# Reading the interface of a minibinder against a DsbC family protein

The target is a DsbC family protein from Brenneria goodwinii, possibly a single domain of it.

Target sequence: MNALPLNLAIKITKGDGSRKLFVFEDPNCGYCKLLRKKIQNIDNVTIYTFMYNILNDTSWTLSRNILCAKHPDIAFEDWMVNEKQPETAPIDCKDPNKIVYELGKKMNITGTPTLFFVDGSSQQGVMEIDALEKKWQNIK

Starting minibinder, 77 residues: NNSPSPNAIRAYLIKLMAAVAAEDSEEFAKELAKILLKYGGELTEKDREIIELLAEFFGEDILKRVEEIIEEVKKEQ

Computed backbone of the complex, before any changes:
Amino acid sequence: MNALPLNLAIKITKGDGSRKLFVFEDPNCGYCKLLRKKIQNIDNVTIYTFMYNILNDTSWTLSRNILCAKHPDIAFEDWMVNEKQPETAPIDCKDPNKIVYELGKKMNITGTPTLFFVDGSSQQGVMEIDALEKKWQNIK
Amino acid sequence: NNSPSPNAIRAYLIKLMAAVAAEDSEEFAKELAKILLKYGGELTEKDREIIELLAEFFGEDILKRVEEIIEEVKKEQ
């Protein structure tokens, strides 16, 4: 067990990581893939991605493979942006998929992507970089 | 109105989730202590279930740390 990390979210840090973004995403969700492509060049943010498998059974397999990859952040972006299939997870992979699914259901998250901010506000759907920048300017 | 703002509780829940993702047990305990002190009697059953699910990532010692922080705050009042 201790050979594989059990992380609740995939963490991607860009620039100084000073702004925070929390996103529930399904790896088969087209709008989730669009979000990742649109925000590729965003800077100075830490993005926490919770893999929320609500579309179909292959979402669970994709999320497991990504979360148990040597570099989940790289495997995630490779899949979401370039459709590079992640390697099959080891048999002993202990992923957080059930926990994230229960969290999403308890938080009443009915679609992906769903974005959350540190002030507790949320946005369902894609946000452009300029909208994100304006949102962060107003959170202080 | 006796209910806390939905955004206020959600802000704390998001901070708890971030602390788990960062593996930062002290930050988790501090944030959990704050929500319990501010909104403890007003958390829904679902809120408590979310908190309990997240607390399991840090094991039994996290709840003891939370209690210590709460007691410290109460003594300063």

The target site combines aromatic strand residues (F22, F24, Y48, F50, F116), a helix (I99, L103, K106, M107) and nearby loops. The binder meets it with helices 1 and 3. All structures and outcomes here are computed; none are measured. Each design is made from, and compared with, the best so far, called the working design.

## Design 1: I35L

Might the I35L variant be expected to bind the target more poorly?

Prediction: No; it should bind better. Position 35 lies in binder helix 2, where neither isoleucine nor leucine makes lasting contact with the target, so contacts do not explain the gain. I35L enters the working design.

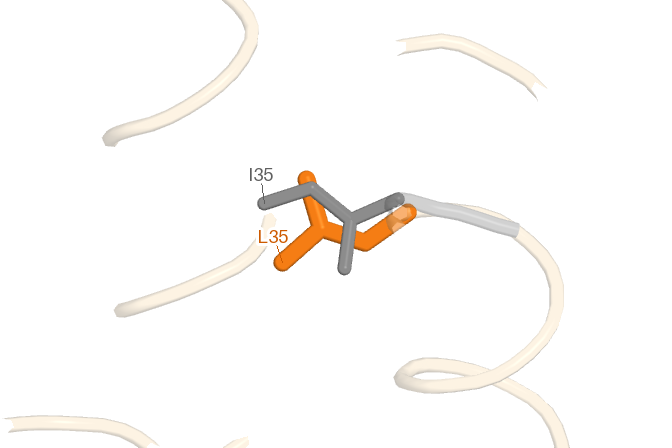
Close-up of I35L, with the old side chain gray and the new one orange; target residues, blue in other close-ups, are too distant to appear. Throughout, dashed lines are the polar contacts of just the one model drawn; the description keeps to bonds found in a majority of the models.

## Design 2: A21H

Is A21H favourable or unfavourable for binding?

Prediction: Strongly unfavourable. In binder helix 1, A21 rests against target Y48. Histidine keeps that contact and reaches target A9 and K11, while target L103 trades binder L54 for M17. The rigid ring may fit this edge of the site poorly, despite touching more of it.

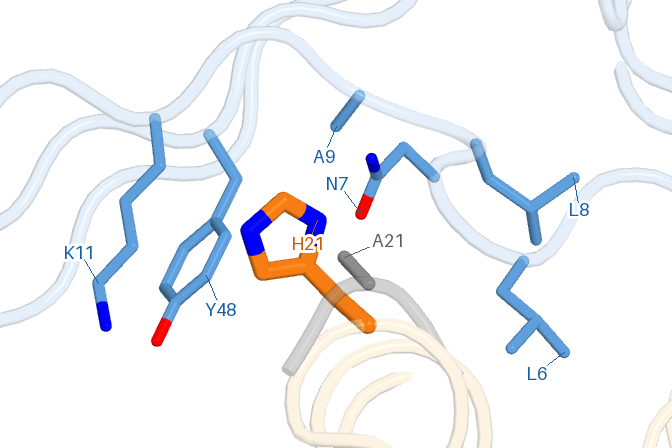
A21H beside target A9, K11 and Y48.

## Design 3: F57R

What is the verdict on F57R?

Prediction: Neutral, with binding about unchanged. F57, in binder helix 3, lies against target L8 and I99. Arginine keeps both contacts and hydrogen-bonds to the backbone of target L6, so its long carbon stem plausibly stands in for the ring. The working design keeps F57.

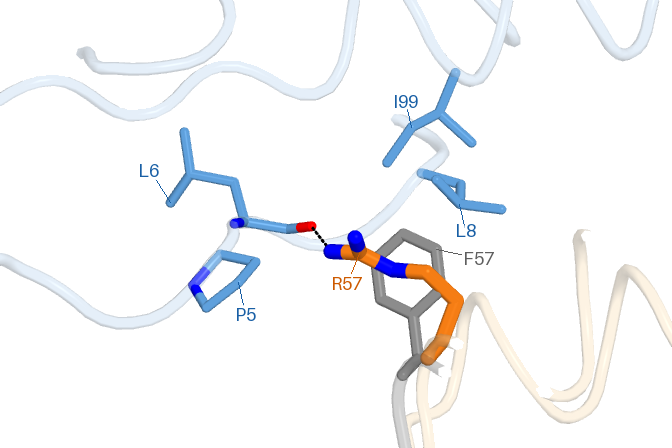
F57R with target L6, L8 and I99.

## Design 4: R10A

Is the R10A variant an improvement over the working design?

Prediction: No, it is a step backward. R10, in binder helix 1, lies along target F116 and G120. Alanine retains only G120, which suggests that reaching the aromatic ring matters. R10 stays.

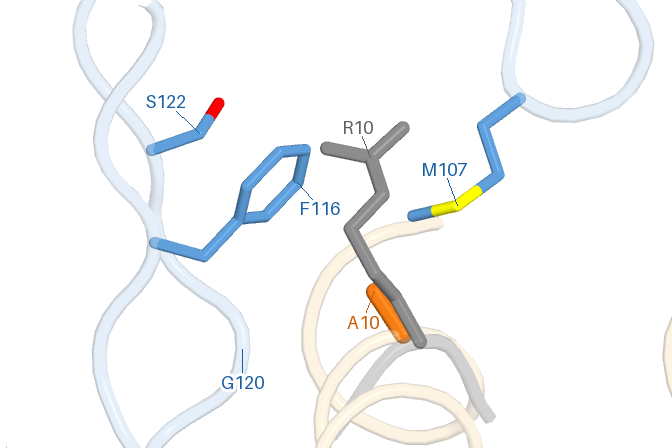
R10A near target F116 and G120.

## Design 5: K15A+M17R

Does the binder do worse with K15A+M17R?

Prediction: Yes, it binds far worse. Both positions are in binder helix 1. K15 only grazes target V118, and alanine has no lasting contact. M17 nestles among target F24, F50 and M107, whereas arginine meets F22 in a different binding pose. A charge in that hydrophobic patch is the likelier cause, though neither substitution is tested alone.

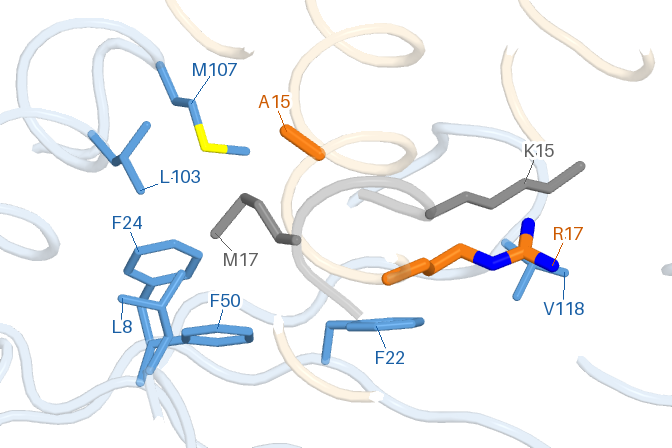
K15A+M17R with target F22, F24, F50, M107 and V118.

## Design 6: I14L+D61E

What is the expected effect of I14L+D61E on binding?

Prediction: The pair should enhance binding. In binder helix 1, L14 touches target F22 and F116 as isoleucine does; position 61, in helix 4, has no lasting contact either way. Binder M17 replaces L54 against target L103, and binder K46 gains target K106. Leucine's different branching may seat the helix better, but the credit cannot be divided. Both substitutions carry forward.

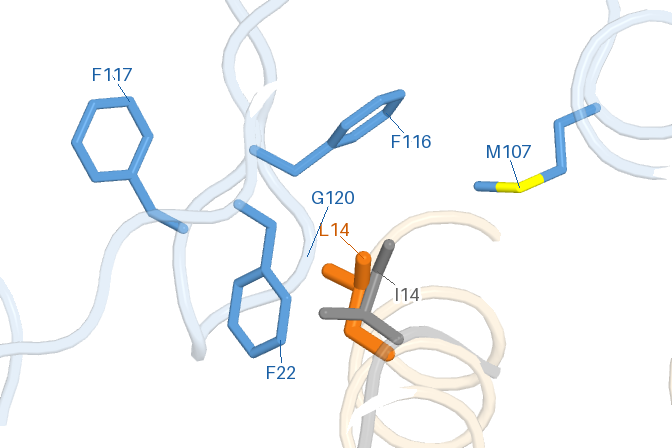
I14L beside target F22 and F116.

## Design 7: A21E

Might A21E be expected to weaken binding?

Prediction: No; binding should be similar. Glutamate keeps this helix 1 position against target Y48, adds N7, A9 and K11, and hydrogen-bonds to the backbone of L8 and A9. The cost of stripping water from its charge may cancel those gains. A21 stays.

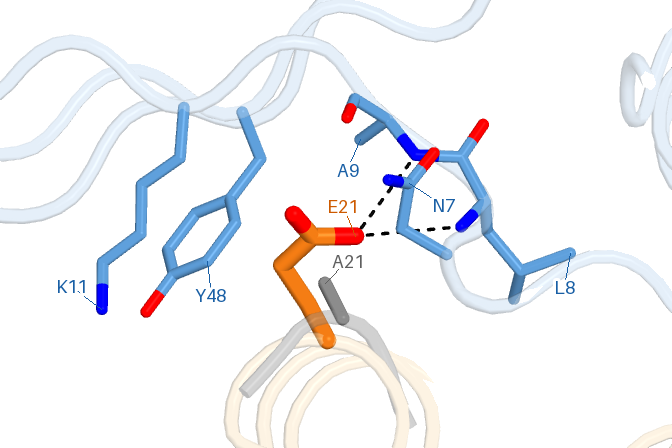
A21E among target N7, L8, A9, K11 and Y48.

## Design 8: K46I+L53R

Does K46I+L53R count as favourable or unfavourable?

Prediction: Very unfavourable. Both positions lie in binder helix 3. Isoleucine at 46 still touches target K106, although binder E49 stops packing against that lysine. L53 spans target I99 and L103, while arginine keeps only I99. Poorer hydrophobic cover of the target helix is a plausible cause, but the two substitutions are not separated.

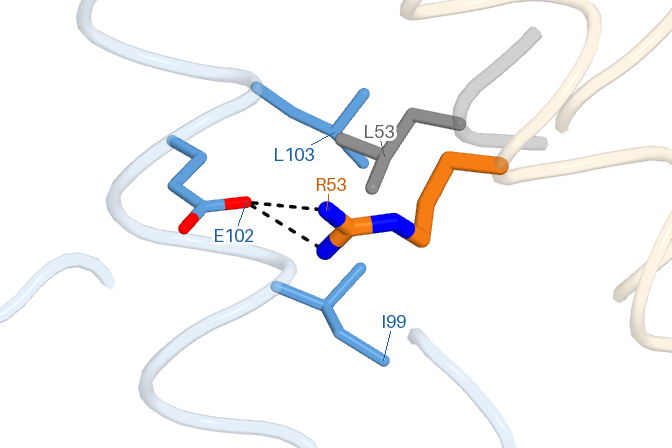
L53R facing target I99, E102 and L103.

## Design 9: E23I+K46E

What is the verdict on E23I+K46E?

Prediction: Neutral; binding is much the same. Binder loop residue 23 only brushes target P5 and N7, and as isoleucine also L6. In helix 3, glutamate at 46 loosens the contact with target K106, while binder L53 gains target E102. Both substituted positions appear peripheral, and neither change is kept.

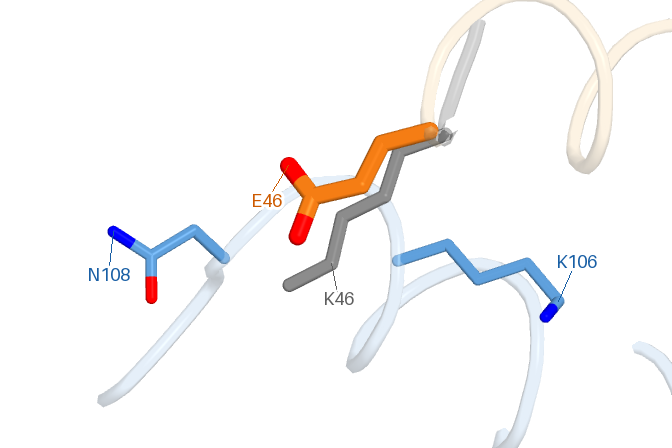
K46E near target K106 and N108.

## Design 10: R10D+L53M

Does R10D+L53M improve on the working design?

Prediction: No, it is a large step backward. Binder R10 lies against target F116 and G120 and hydrogen-bonds to the G120 backbone. Aspartate instead touches target M107 and forms a salt bridge with K106. Methionine at 53 keeps target I99 but loses L103. Binder N7, A11 and M17 also lose target G120, D119 and M107, respectively. The new salt bridge apparently cannot repay the pair's combined losses.

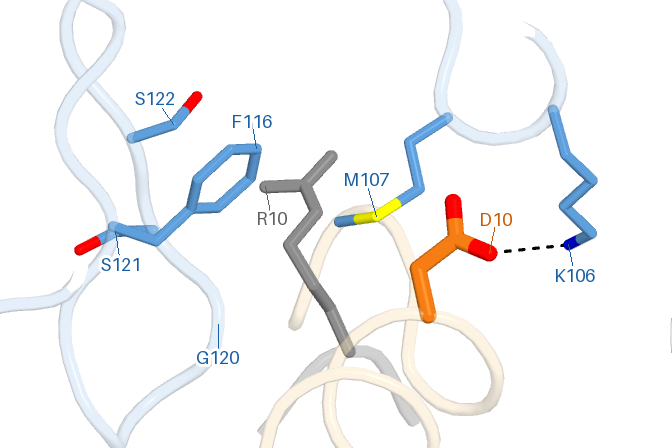
R10D with target K106, M107, F116 and G120.

## Design 11: R10A+K46E

Is the R10A+K46E variant a worse binder than the working design?

Prediction: Yes, much worse. Alanine at 10 gives up target F116 and G120 and merely skims M107, while position 46 still meets target K106. The pose shifts: binder L14 gains target M107, but N7, A11 and L53 lose target G120, D119 and L103. Design 4 points toward R10A, though the larger drop here may involve K46E or the newer working design.

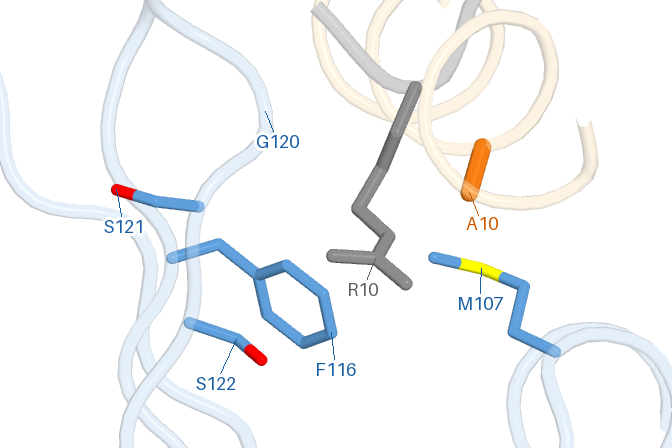
R10A with target M107, F116 and G120.

## Design 12: L54Y

In short, what effect should L54Y have?

Prediction: It is expected to diminish binding greatly. L54, in binder helix 3, makes only glancing contact with target L8. With tyrosine, the binder cannot be placed reliably on the target, leaving no contacts to interpret. The bulky ring might disturb packing between the binder's helices.

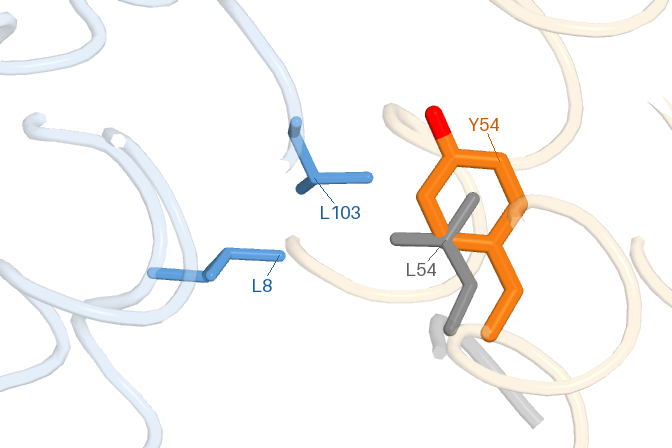
L54Y near target L8 and L103.

## Design 13: A11D+L14W

Might the A11D+L14W variant bind more poorly?

Prediction: No; binding should be comparable. In binder helix 1, position 11 moves from target D119 to G120. Tryptophan at 14 loses target F22, keeps F116, and adds F24, M107, I109, G120 and a hydrogen-bonded S122. The pose shifts, with binder R10 and L13 meeting target M107, but R10 loses F116 and its bond to G120, and binder N7 also leaves G120. Gains and losses seem to balance, and the pair is not adopted.

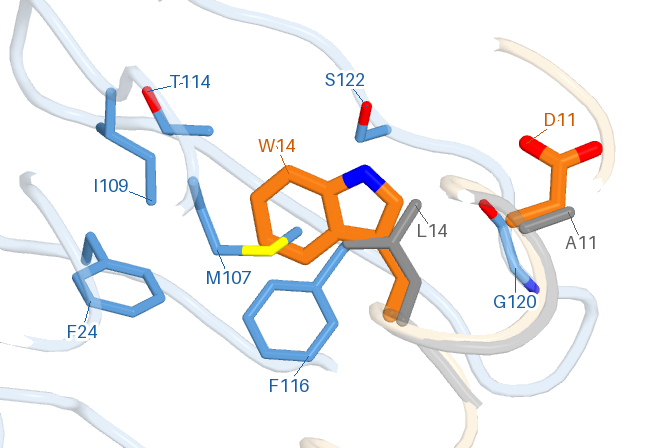
A11D+L14W, with the old binder laid onto the new pose, near target F24, M107, F116 and S122.

## Design 14: A21G

Is A21G a favourable or an unfavourable substitution?

Prediction: Markedly unfavourable. Without its methyl group, binder position 21 leaves target Y48 and only skims L6, N7 and L8. Target M107 trades binder M17 for R10 and L14, while binder R10 and K46 stop packing against target G120 and K106. Glycine probably both removes a useful support and loosens helix 1.

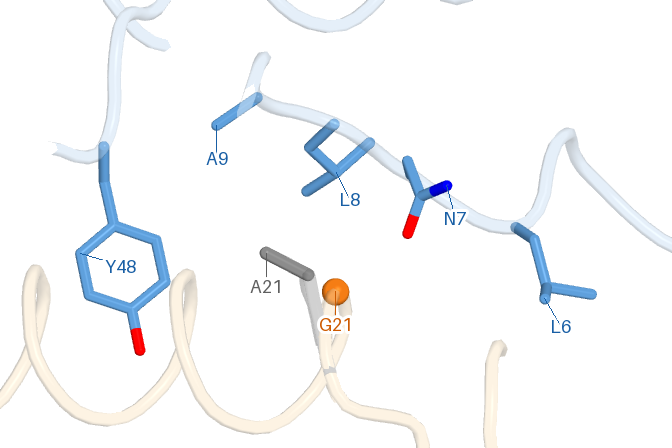
A21G beside target L6, N7, L8 and Y48.

## Design 15: L14M

What is the verdict on L14M?

Prediction: Unfavourable, with weaker binding. Methionine keeps leucine's contacts from helix 1 to target F22 and F116 and adds M107, so contacts alone do not explain the decline. Its more flexible chain may cost more to hold still. L14 stays.

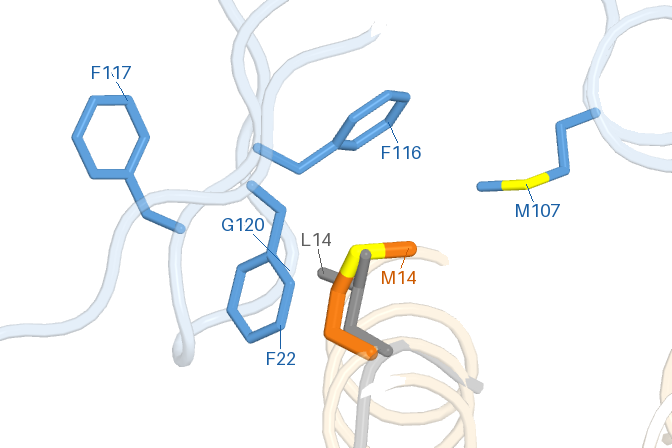
L14M among target F22, M107 and F116.

## Design 16: R10N

Is R10N an improvement for binding the target?

Prediction: No, it is a major setback. Asparagine still touches target G120 but loses the backbone hydrogen bond and F116. Binder L54 replaces M17 against target L103, and binder K46 leaves target K106. Like alanine and aspartate, asparagine seems too short to do arginine's job on helix 1.

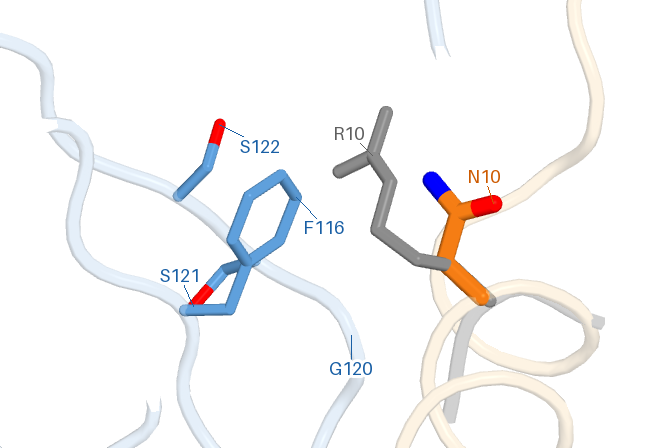
R10N near target F116 and G120.

## Design 17: A22N

Does A22N make this a worse binder than the working design?

Prediction: No, it binds better. A22, at the end of binder helix 1, has no lasting target contact. Asparagine rests against target Y48 and hydrogen-bonds to both K11 and Y48. Its amide appears well matched to these polar groups at the rim of the site. A22N is kept.

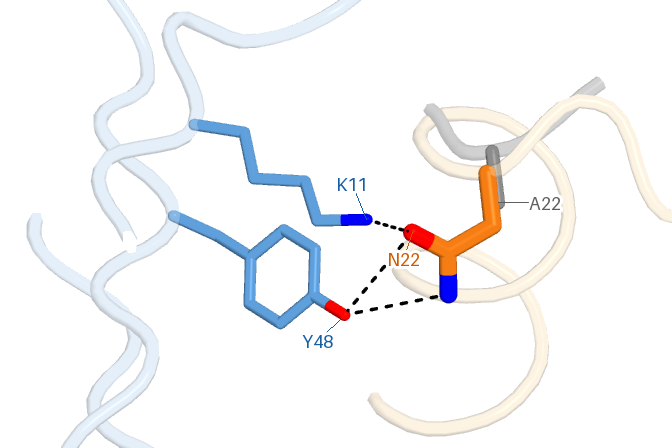
A22N with target K11 and Y48.

## What the target wants

The best design overall is design 17, carrying I14L+A22N+I35L+D61E, and it is predicted to bind far better than the start, with a confidently modelled interface.

Final sequence: NNSPSPNAIRAYLLKLMAAVANEDSEEFAKELAKLLLKYGGELTEKDREIIELLAEFFGEEILKRVEEIIEEVKKEQ

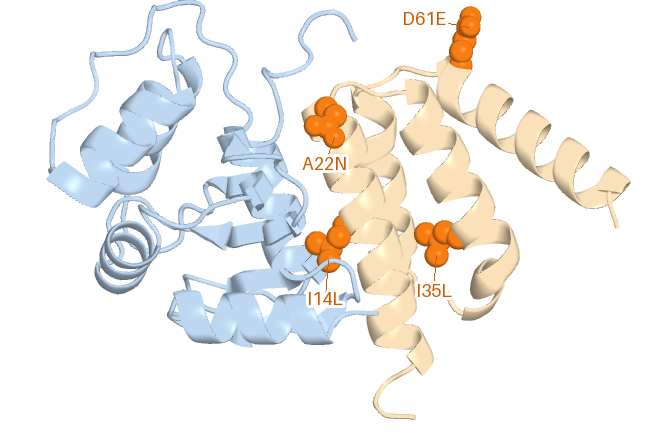
The final complex, with the target pale blue, the binder pale orange and side chains that differ from the start as orange spheres.

The predictions favour a hydrophobic centre. On binder helix 1, that means leucine at 14 against target F22 and F116, and methionine at 17 among target F24, F50, L103 and M107. On helix 3, I50 and L53 cover target L103, with L53 also reaching I99, while position 57 accepts phenylalanine or arginine against target L8 and I99.

Around that centre, they favour well-placed polar groups: a long arginine at 10 reaching target F116 and the G120 backbone, and asparagine at 22 bonding to target K11 and Y48. Binder E49 forms a salt bridge with target K106, though it is never varied. Position 21 takes alanine or glutamate against target Y48.

The predictions argue against short side chains at binder position 10, methionine at 14, glycine or histidine at 21, and tyrosine at 54. Arginine at 17 and arginine or methionine at 53 also look risky, on the evidence of paired substitutions only. Extra contacts alone are no assurance of better predicted binding.